# Designing a minibinder against 8-oxo-dGTP diphosphatase

The target is 8-oxo-dGTP diphosphatase from Treponema sp. J25.

Target sequence: MRPGPLSFFVTSRTVVHSMNTIEVVAAIVYNDAAQILCTLRSHAMHNGGLWEFPGGKIEKGENPCEALQRELREELGIEVTLEKTPYGESQVPHGEAVIHLTAYKAYHRGGTFHLTEHAAYLWLDPAYLSSLRWSPADLPIVQKIYEGAPPFSS

Starting binder sequence: MKKKFRKLSGDNFSPAEEEVIDALYDIFKKYFKNFKSIPPGEENLDKKSFKKHFEKFAKRFDVLVPEE

All structures here are computer models of target and binder together, and every binding outcome is a prediction, not a measurement.

## p.Lys30Tyr

With p.Lys30Tyr, predicted binding is weaker than for the starting design, which remains the template. The binder's Lys30, on helix 1, only grazes the target's Ser130 and Ser131. A rigid ring may suit this polar edge less than a flexible amine does, but the variant cannot be placed reliably on the target, so the cause is uncertain.

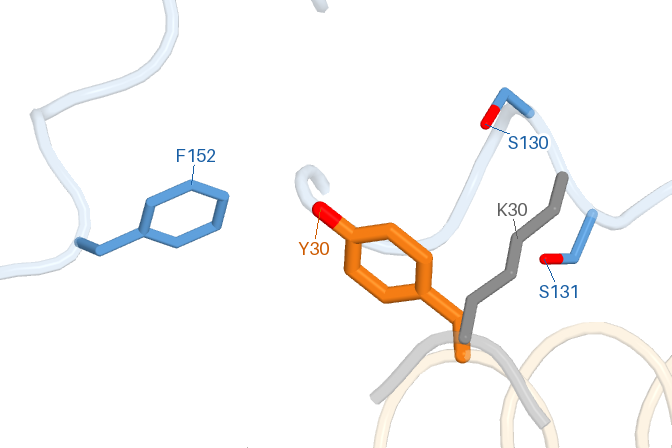
The p.Lys30Tyr variant is laid onto the earlier design's pose, with the old side chain gray, the new one orange, and target Ser130, Ser131 and Phe152 blue. Here and below, any dashes link polar atoms that lie close in one sampled model; only those that persist from model to model count as bonds in the text.

## p.Pro66Ala

The substitution p.Pro66Ala makes the modelled interaction much stronger. In the binder's strand, Pro66 rests against target Leu115. Ala66 keeps that contact, reaches target Ala119 and forms a backbone hydrogen bond with it. Proline has no amide hydrogen to donate, so replacing it probably lets the strand pair further along the target's strand. This variant becomes the template.

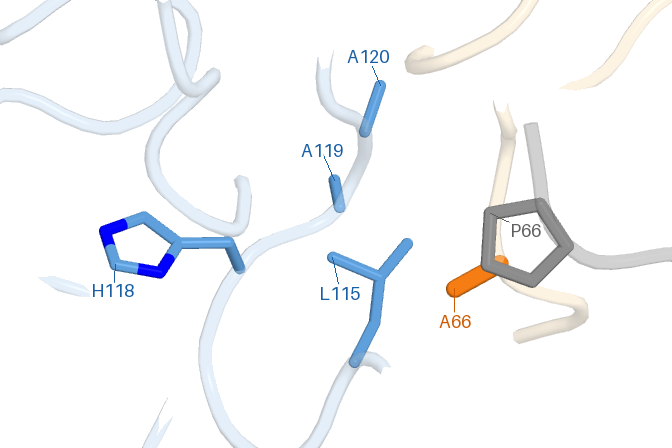
The p.Pro66Ala site is shown with target Leu115, His118, Ala119 and Ala120.

## p.Phe5Val/p.Leu64Met

Predicted affinity is higher with p.Phe5Val/p.Leu64Met, and both substitutions are carried forward. Phe5, in the binder's N-terminal loop, has no lasting contact, whereas Val5 nestles against target His114, Leu115 and Tyr121. In the strand, Met64 keeps leucine's backbone bond and packing with Tyr121 but leaves Leu115.

Nearby, binder Lys2 meets His114 and Lys3 bonds to the Leu115 backbone, although binder Ala16 and Tyr31 lose contacts with target Ala119 and Ala127, respectively. A better-seated N-terminus could explain the gain, but neither substitution can be credited alone.

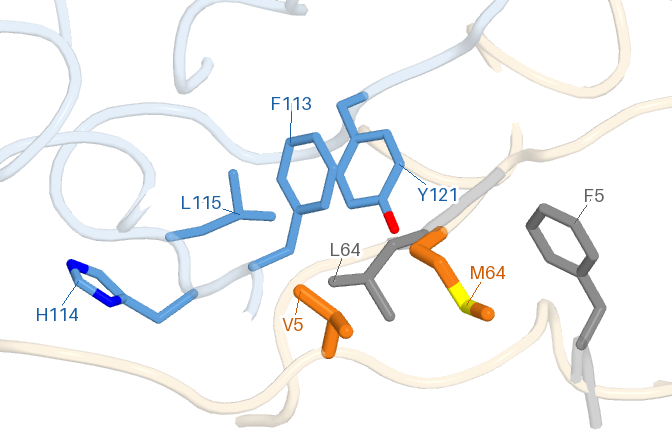
The p.Phe5Val/p.Leu64Met sites appear beside target Phe113, His114, Leu115 and Tyr121.

## p.Pro15Lys/p.Met64Val

The p.Pro15Lys/p.Met64Val variant underperforms by a wide margin in silico and is dropped. Lys15, on binder helix 1, touches target His43 as proline does, and Val64 retains the backbone bond and packing with target Tyr121. Elsewhere, binder Val5 leaves Tyr121 and binder Asp26 leaves target Ser131. The short, branched valine may support the neighboring loop less well, though the local contacts do not explain so large a loss.

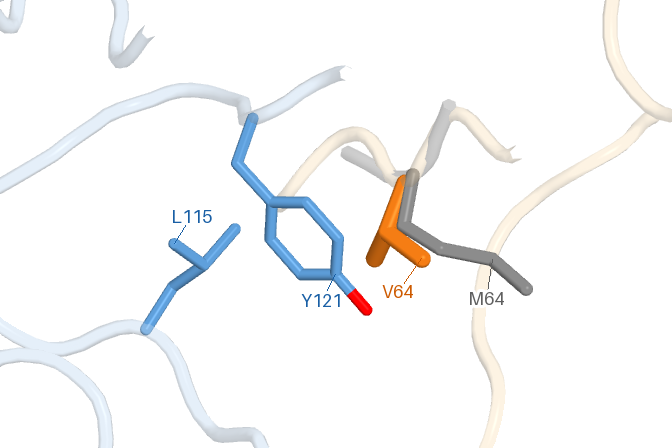
The p.Met64Val site is shown with target Leu115 and Tyr121.

## p.Lys3Met/p.Phe61Glu

Predicted binding is far weaker for p.Lys3Met/p.Phe61Glu, so the template stays. In the template, binder Lys3 bonds to target Leu115 through its backbone, and Phe61, on helix 2, lies against target Leu122 and Leu124. Methionine could in principle keep a backbone bond, while glutamate would put a charge against these leucines. That makes Glu61 the likelier cause, but the substitutions come together and the model finds no dependable binding arrangement.

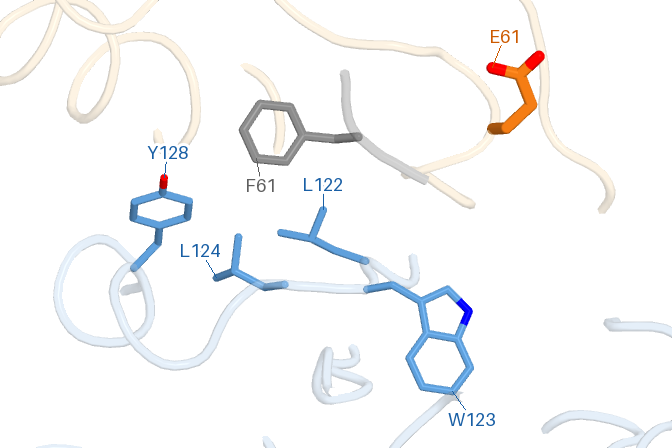
With the variant laid onto the earlier design's pose, p.Phe61Glu is shown near target Leu122, Trp123, Leu124 and Tyr128.

## p.Tyr31His/p.Asn34Asp

With p.Tyr31His/p.Asn34Asp, the modelled interaction gets stronger, making this the new template. Both positions are on binder helix 1. His31 preserves tyrosine's packing against target Tyr128 and adds a hydrogen bond to target Ser131. Asn34 has no persistent partner, but Asp34 touches Tyr128 and hydrogen-bonds to it.

These polar groups seem well matched to the target's hydroxyls, though their contributions cannot be separated. Among other shifts, binder Ala23 meets target Trp51 and binder Arg60 forms a salt bridge with target Asp125, while binder Asp26 releases Ser131.

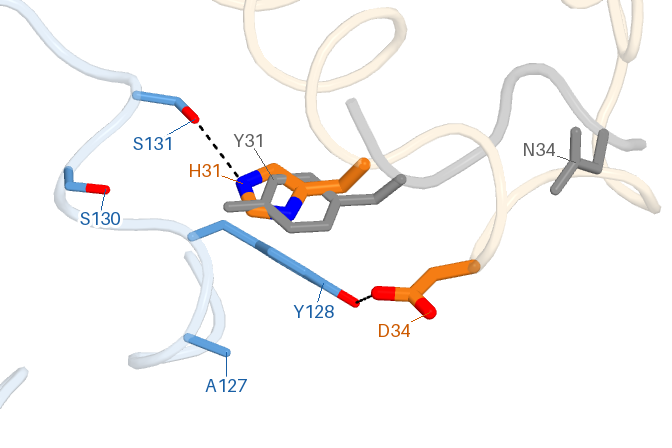
The p.Tyr31His/p.Asn34Asp sites are shown with target Ala127, Tyr128, Ser130 and Ser131.

## p.Glu19Ile

Predicted affinity is lower with p.Glu19Ile, which is not kept. Glu19, on binder helix 1, lies against target Leu40 and Gly49 and forms a salt bridge with target Arg133. Isoleucine preserves the packing but cannot pair with the arginine, a plausible reason for the decline. The binder also loses its Arg60 bridge to target Asp125, and its backbone bond with target Trp123 moves from Phe61 to Asp62.

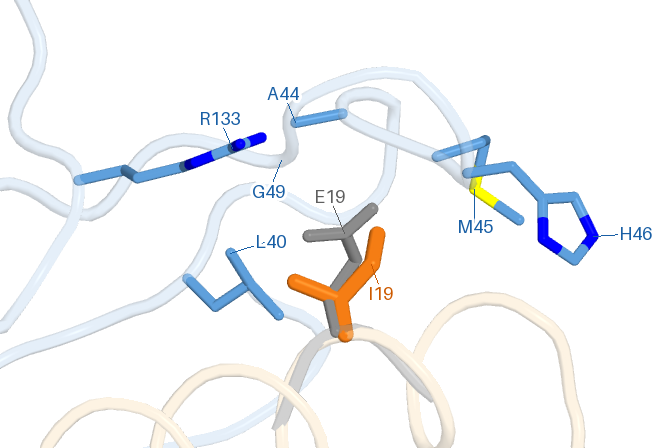
The p.Glu19Ile site appears among target residues including Leu40, Gly49 and Arg133.

## p.Asp34Phe

The p.Asp34Phe variant underperforms in silico, leaving the template in place. Binder Asp34 touches and hydrogen-bonds to target Tyr128, whereas Phe34 settles against nothing on the target. Binder His31 also loses its bond to target Ser131, which binder Asp26 picks up. Although a ring could stack with tyrosine, this position appears better served by a small, charged hydrogen-bond acceptor.

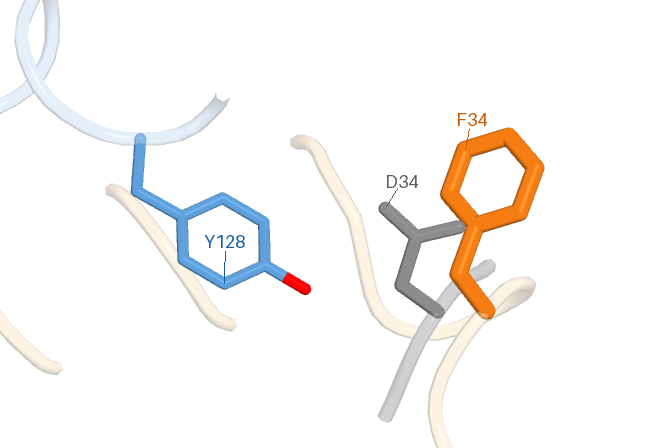
The p.Asp34Phe site is shown beside target Tyr128.

## p.Pro40Gly/p.Ser49Glu

The pair p.Pro40Gly/p.Ser49Glu weakens predicted binding and is set aside. Binder positions 40, in a loop, and 49, on helix 2, make no sustained contact with the target before or after. Even so, the binder loses its Arg60 bridge to target Asp125 and Phe61's hold on target Trp123. Any effect is presumably indirect, perhaps through a looser loop where glycine replaces proline.

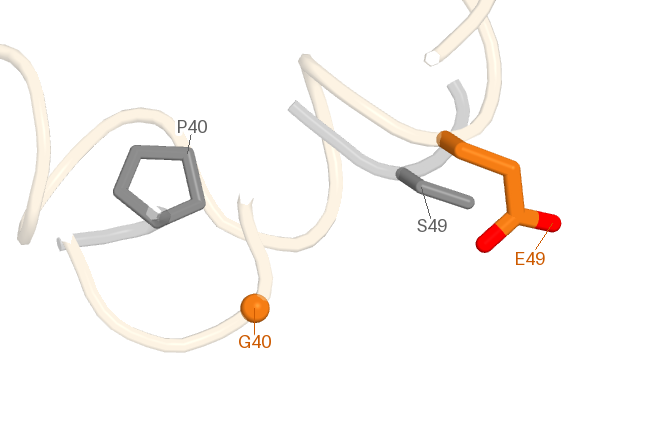
The p.Pro40Gly/p.Ser49Glu sites have no target residue close enough to be drawn.

## p.Glu19Ile/p.Asp26Asn

For p.Glu19Ile/p.Asp26Asn, the modelled interaction is weaker, and the template is retained. Binder Ile19 again keeps target Leu40 and Gly49 but gives up the bridge to Arg133. Further along helix 1, Asn26 only brushes target Ser131, as aspartate does, and binder His31 loses its bond to that serine. Since p.Glu19Ile is unfavorable alone, the pair shows mainly that Asn26 does not rescue it.

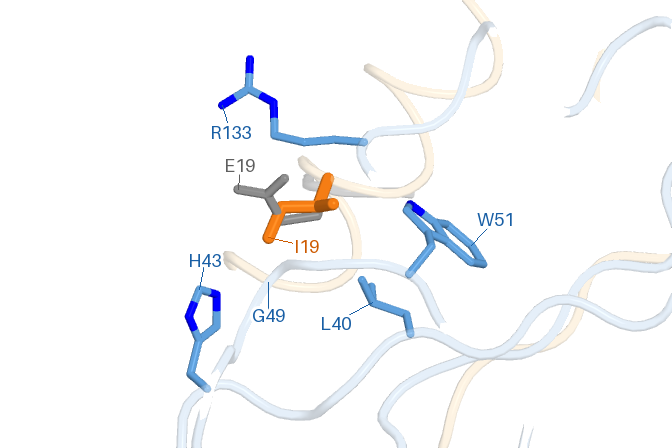
The p.Glu19Ile site is shown with target Leu40, His43, Gly49, Trp51 and Arg133.

## p.Ile27Val

Predicted affinity is much lower with p.Ile27Val, and the variant is discarded. Ile27, on binder helix 1, sits against target Leu124 and Tyr128. Valine still reaches both and also touches target Ser131, but the binder's Arg60 and Phe61 let go of target Asp125 and Trp123, respectively.

Valine is just one carbon smaller, so the size of the loss suggests that this hydrophobic spot needs to be filled closely. Touching the same residues need not mean fitting them equally well.

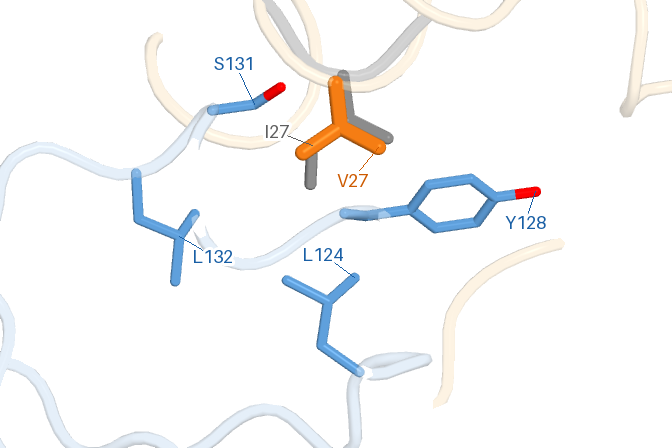
The p.Ile27Val site appears with target Leu124, Tyr128, Ser131 and Leu132.

## p.Lys30Asn/p.Asp62Gly

In silico, p.Lys30Asn/p.Asp62Gly greatly underperforms the template and is not adopted. Binder Lys30 hydrogen-bonds to target Ser130 in this template, and the shorter Asn30 no longer engages the target. In the loop before the binder's strand, Asp62 leans on target Trp123, while Gly62 only skims Tyr121, Leu122 and Trp123. Binder Lys2 and Val5 also slip from target His114. Either substitution could contribute, since both give up a contact.

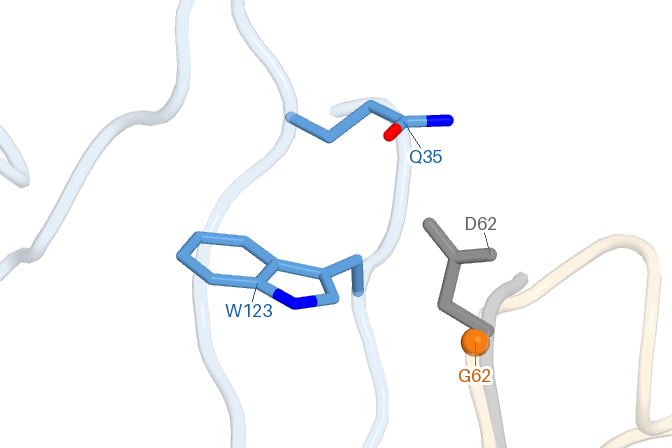
The p.Asp62Gly site is shown with target Gln35 and Trp123.

## p.Pro15Lys

On its own, p.Pro15Lys leaves predicted binding about the same, and the template is unchanged. Binder Pro15 has no regular partner in this template, and lysine reaches target His43 without evident benefit. This points toward Val64 as the trouble in p.Pro15Lys/p.Met64Val, although that pair belongs to an earlier template.

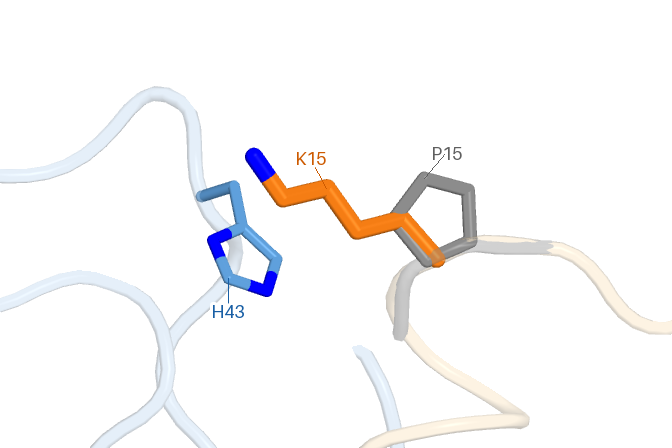
The p.Pro15Lys site is shown beside target His43.

## p.Pro15Lys/p.Asp62Gly

The modelled interaction is essentially unchanged with p.Pro15Lys/p.Asp62Gly, so neither substitution is kept. Binder Lys15 again meets target His43, and Gly62 trades aspartate's packing against target Trp123 for glancing contacts. Because Lys15 alone is neutral, the Asp62 side chain seems dispensable. By inference, Asn30 is the likelier source of the large loss in p.Lys30Asn/p.Asp62Gly.

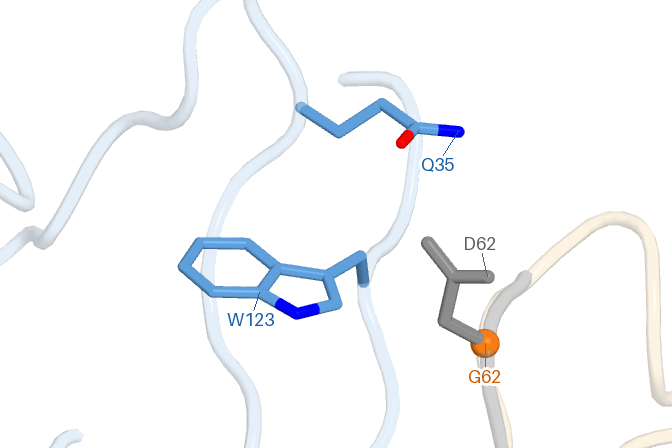
The p.Asp62Gly site appears near target Gln35 and Trp123.

## p.Glu19Ile/p.Ser37Asp

Combining p.Glu19Ile/p.Ser37Asp lowers predicted affinity, and the template stands. Binder position 37, in a loop, stays clear of the target as serine or aspartate. Ile19 once more contacts target Leu40 and Gly49 without the Arg133 bridge. The result resembles p.Glu19Ile alone, consistent with a need for negative charge at position 19 that a new carboxylate elsewhere does not meet.

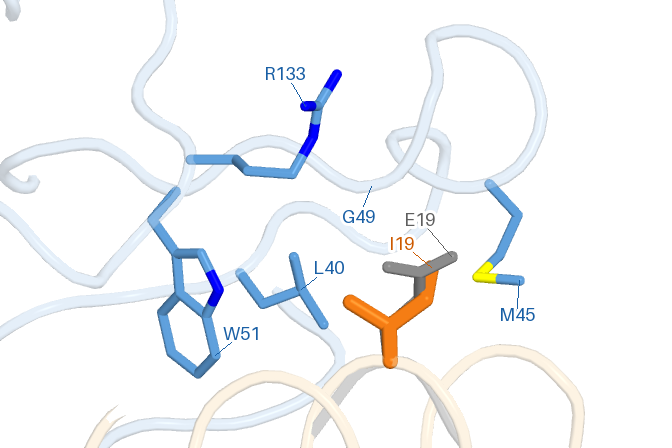
The p.Glu19Ile site is shown with target Leu40, Met45, Gly49, Trp51 and Arg133.

## p.Pro15Lys/p.Ile27Val

Predicted binding is far weaker with p.Pro15Lys/p.Ile27Val, which is also dropped. Binder Lys15 reaches target His43, while Val27 touches target Tyr128 and Ser131 but loses isoleucine's contact with Leu124. The salt bridges from binder Glu19 to target Arg133 and from binder Arg60 to target Asp125 disappear. Given the two single-substitution results, valine most likely drives the loss.

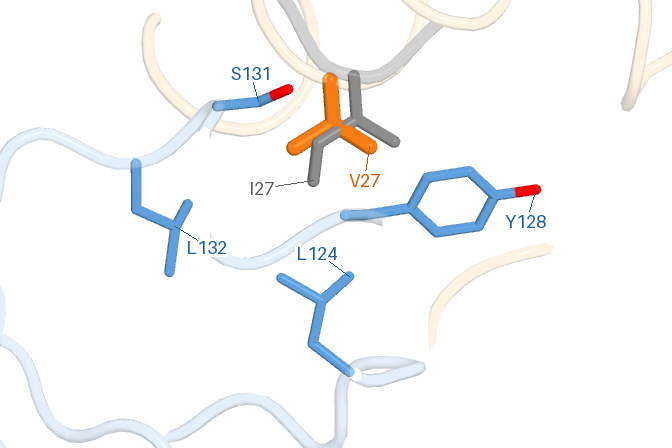
The p.Ile27Val site is shown among target Leu124, Tyr128, Ser131 and Leu132.

## p.Ile27Glu/p.Phe61Ile

With p.Ile27Glu/p.Phe61Ile, the modelled interaction gets much weaker, and the template is kept. Binder Glu27 abandons target Leu124 and Tyr128 for Ser131, Leu132 and Arg133, forming a salt bridge with the arginine while binder Glu19 loses its own. Ile61 contacts target Leu122 and Leu124 but lacks phenylalanine's packing and backbone bond with Trp123. Binder Val20 and Ala23 also leave target Trp51. The new bridge apparently cannot repay the disrupted packing, though the blame cannot be divided between the substitutions.

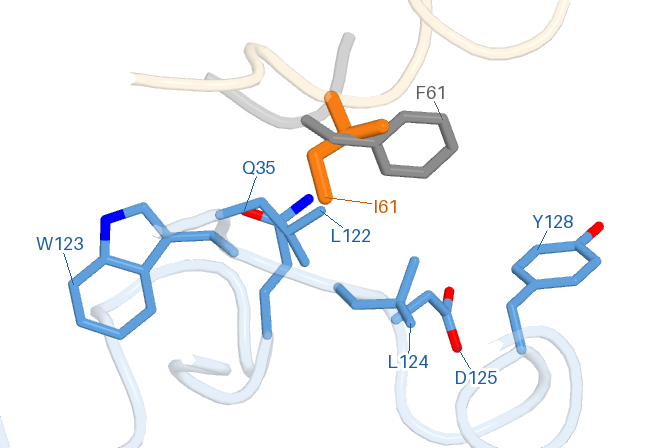
The p.Phe61Ile site appears with target residues including Leu122, Trp123, Leu124 and Tyr128.

## The resulting design

The best design carries p.Phe5Val/p.Tyr31His/p.Asn34Asp/p.Leu64Met/p.Pro66Ala. Its predicted binding is much stronger than the starting design's, and its interface is modelled with confidence.

Final binder sequence: MKKKVRKLSGDNFSPAEEEVIDALYDIFKKHFKDFKSIPPGEENLDKKSFKKHFEKFAKRFDVMVAEE

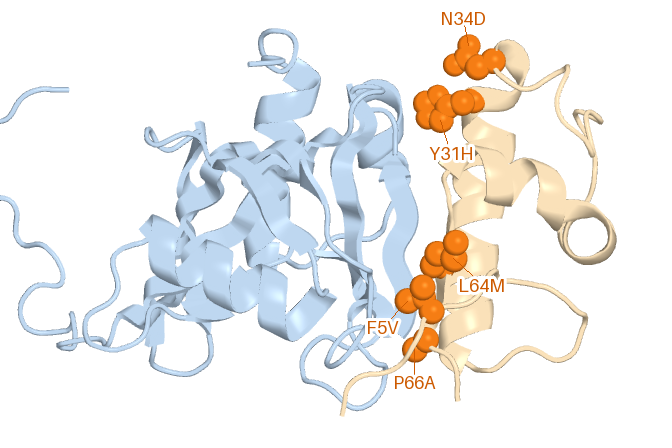
The whole final complex shows the target in pale blue and the binder in pale orange, with side chains that differ from the start as orange spheres.

## What this target wants from a binder

The predictions favor a binder that pairs its backbone with the target's strand, from binder Phe61 to target Trp123, Met64 to Tyr121, and Ala66 to Ala119. Position 66 does much better as alanine than as proline, probably because it offers a free amide. Beside the strand, the binder's N-terminal loop holds target Phe113, His114 and Leu115, with a compact valine at position 5.

Hydrophobic packing is favored around target Leu124, with full-sized isoleucine at binder position 27 and, less certainly, an aromatic ring at 61. The binder's small Val20 and Ala23 cover target Trp51.

Around that packing, the models favor polar partners: binder Glu19 for target Arg133, a long donor such as Lys30 for Ser130, His31 for Ser131, and Asp34 for Tyr128. Binder Arg60 pairs with target Asp125, though it is never substituted directly. Binder positions 15 and 62 appear more tolerant.

The predictions argue against shrinking binder Ile27, replacing Glu19's charge with isoleucine, or putting tyrosine at 30 or phenylalanine at 34. Evidence from paired substitutions also cautions against glutamate at 27 or 61, isoleucine at 61, asparagine at 30 and valine at 64.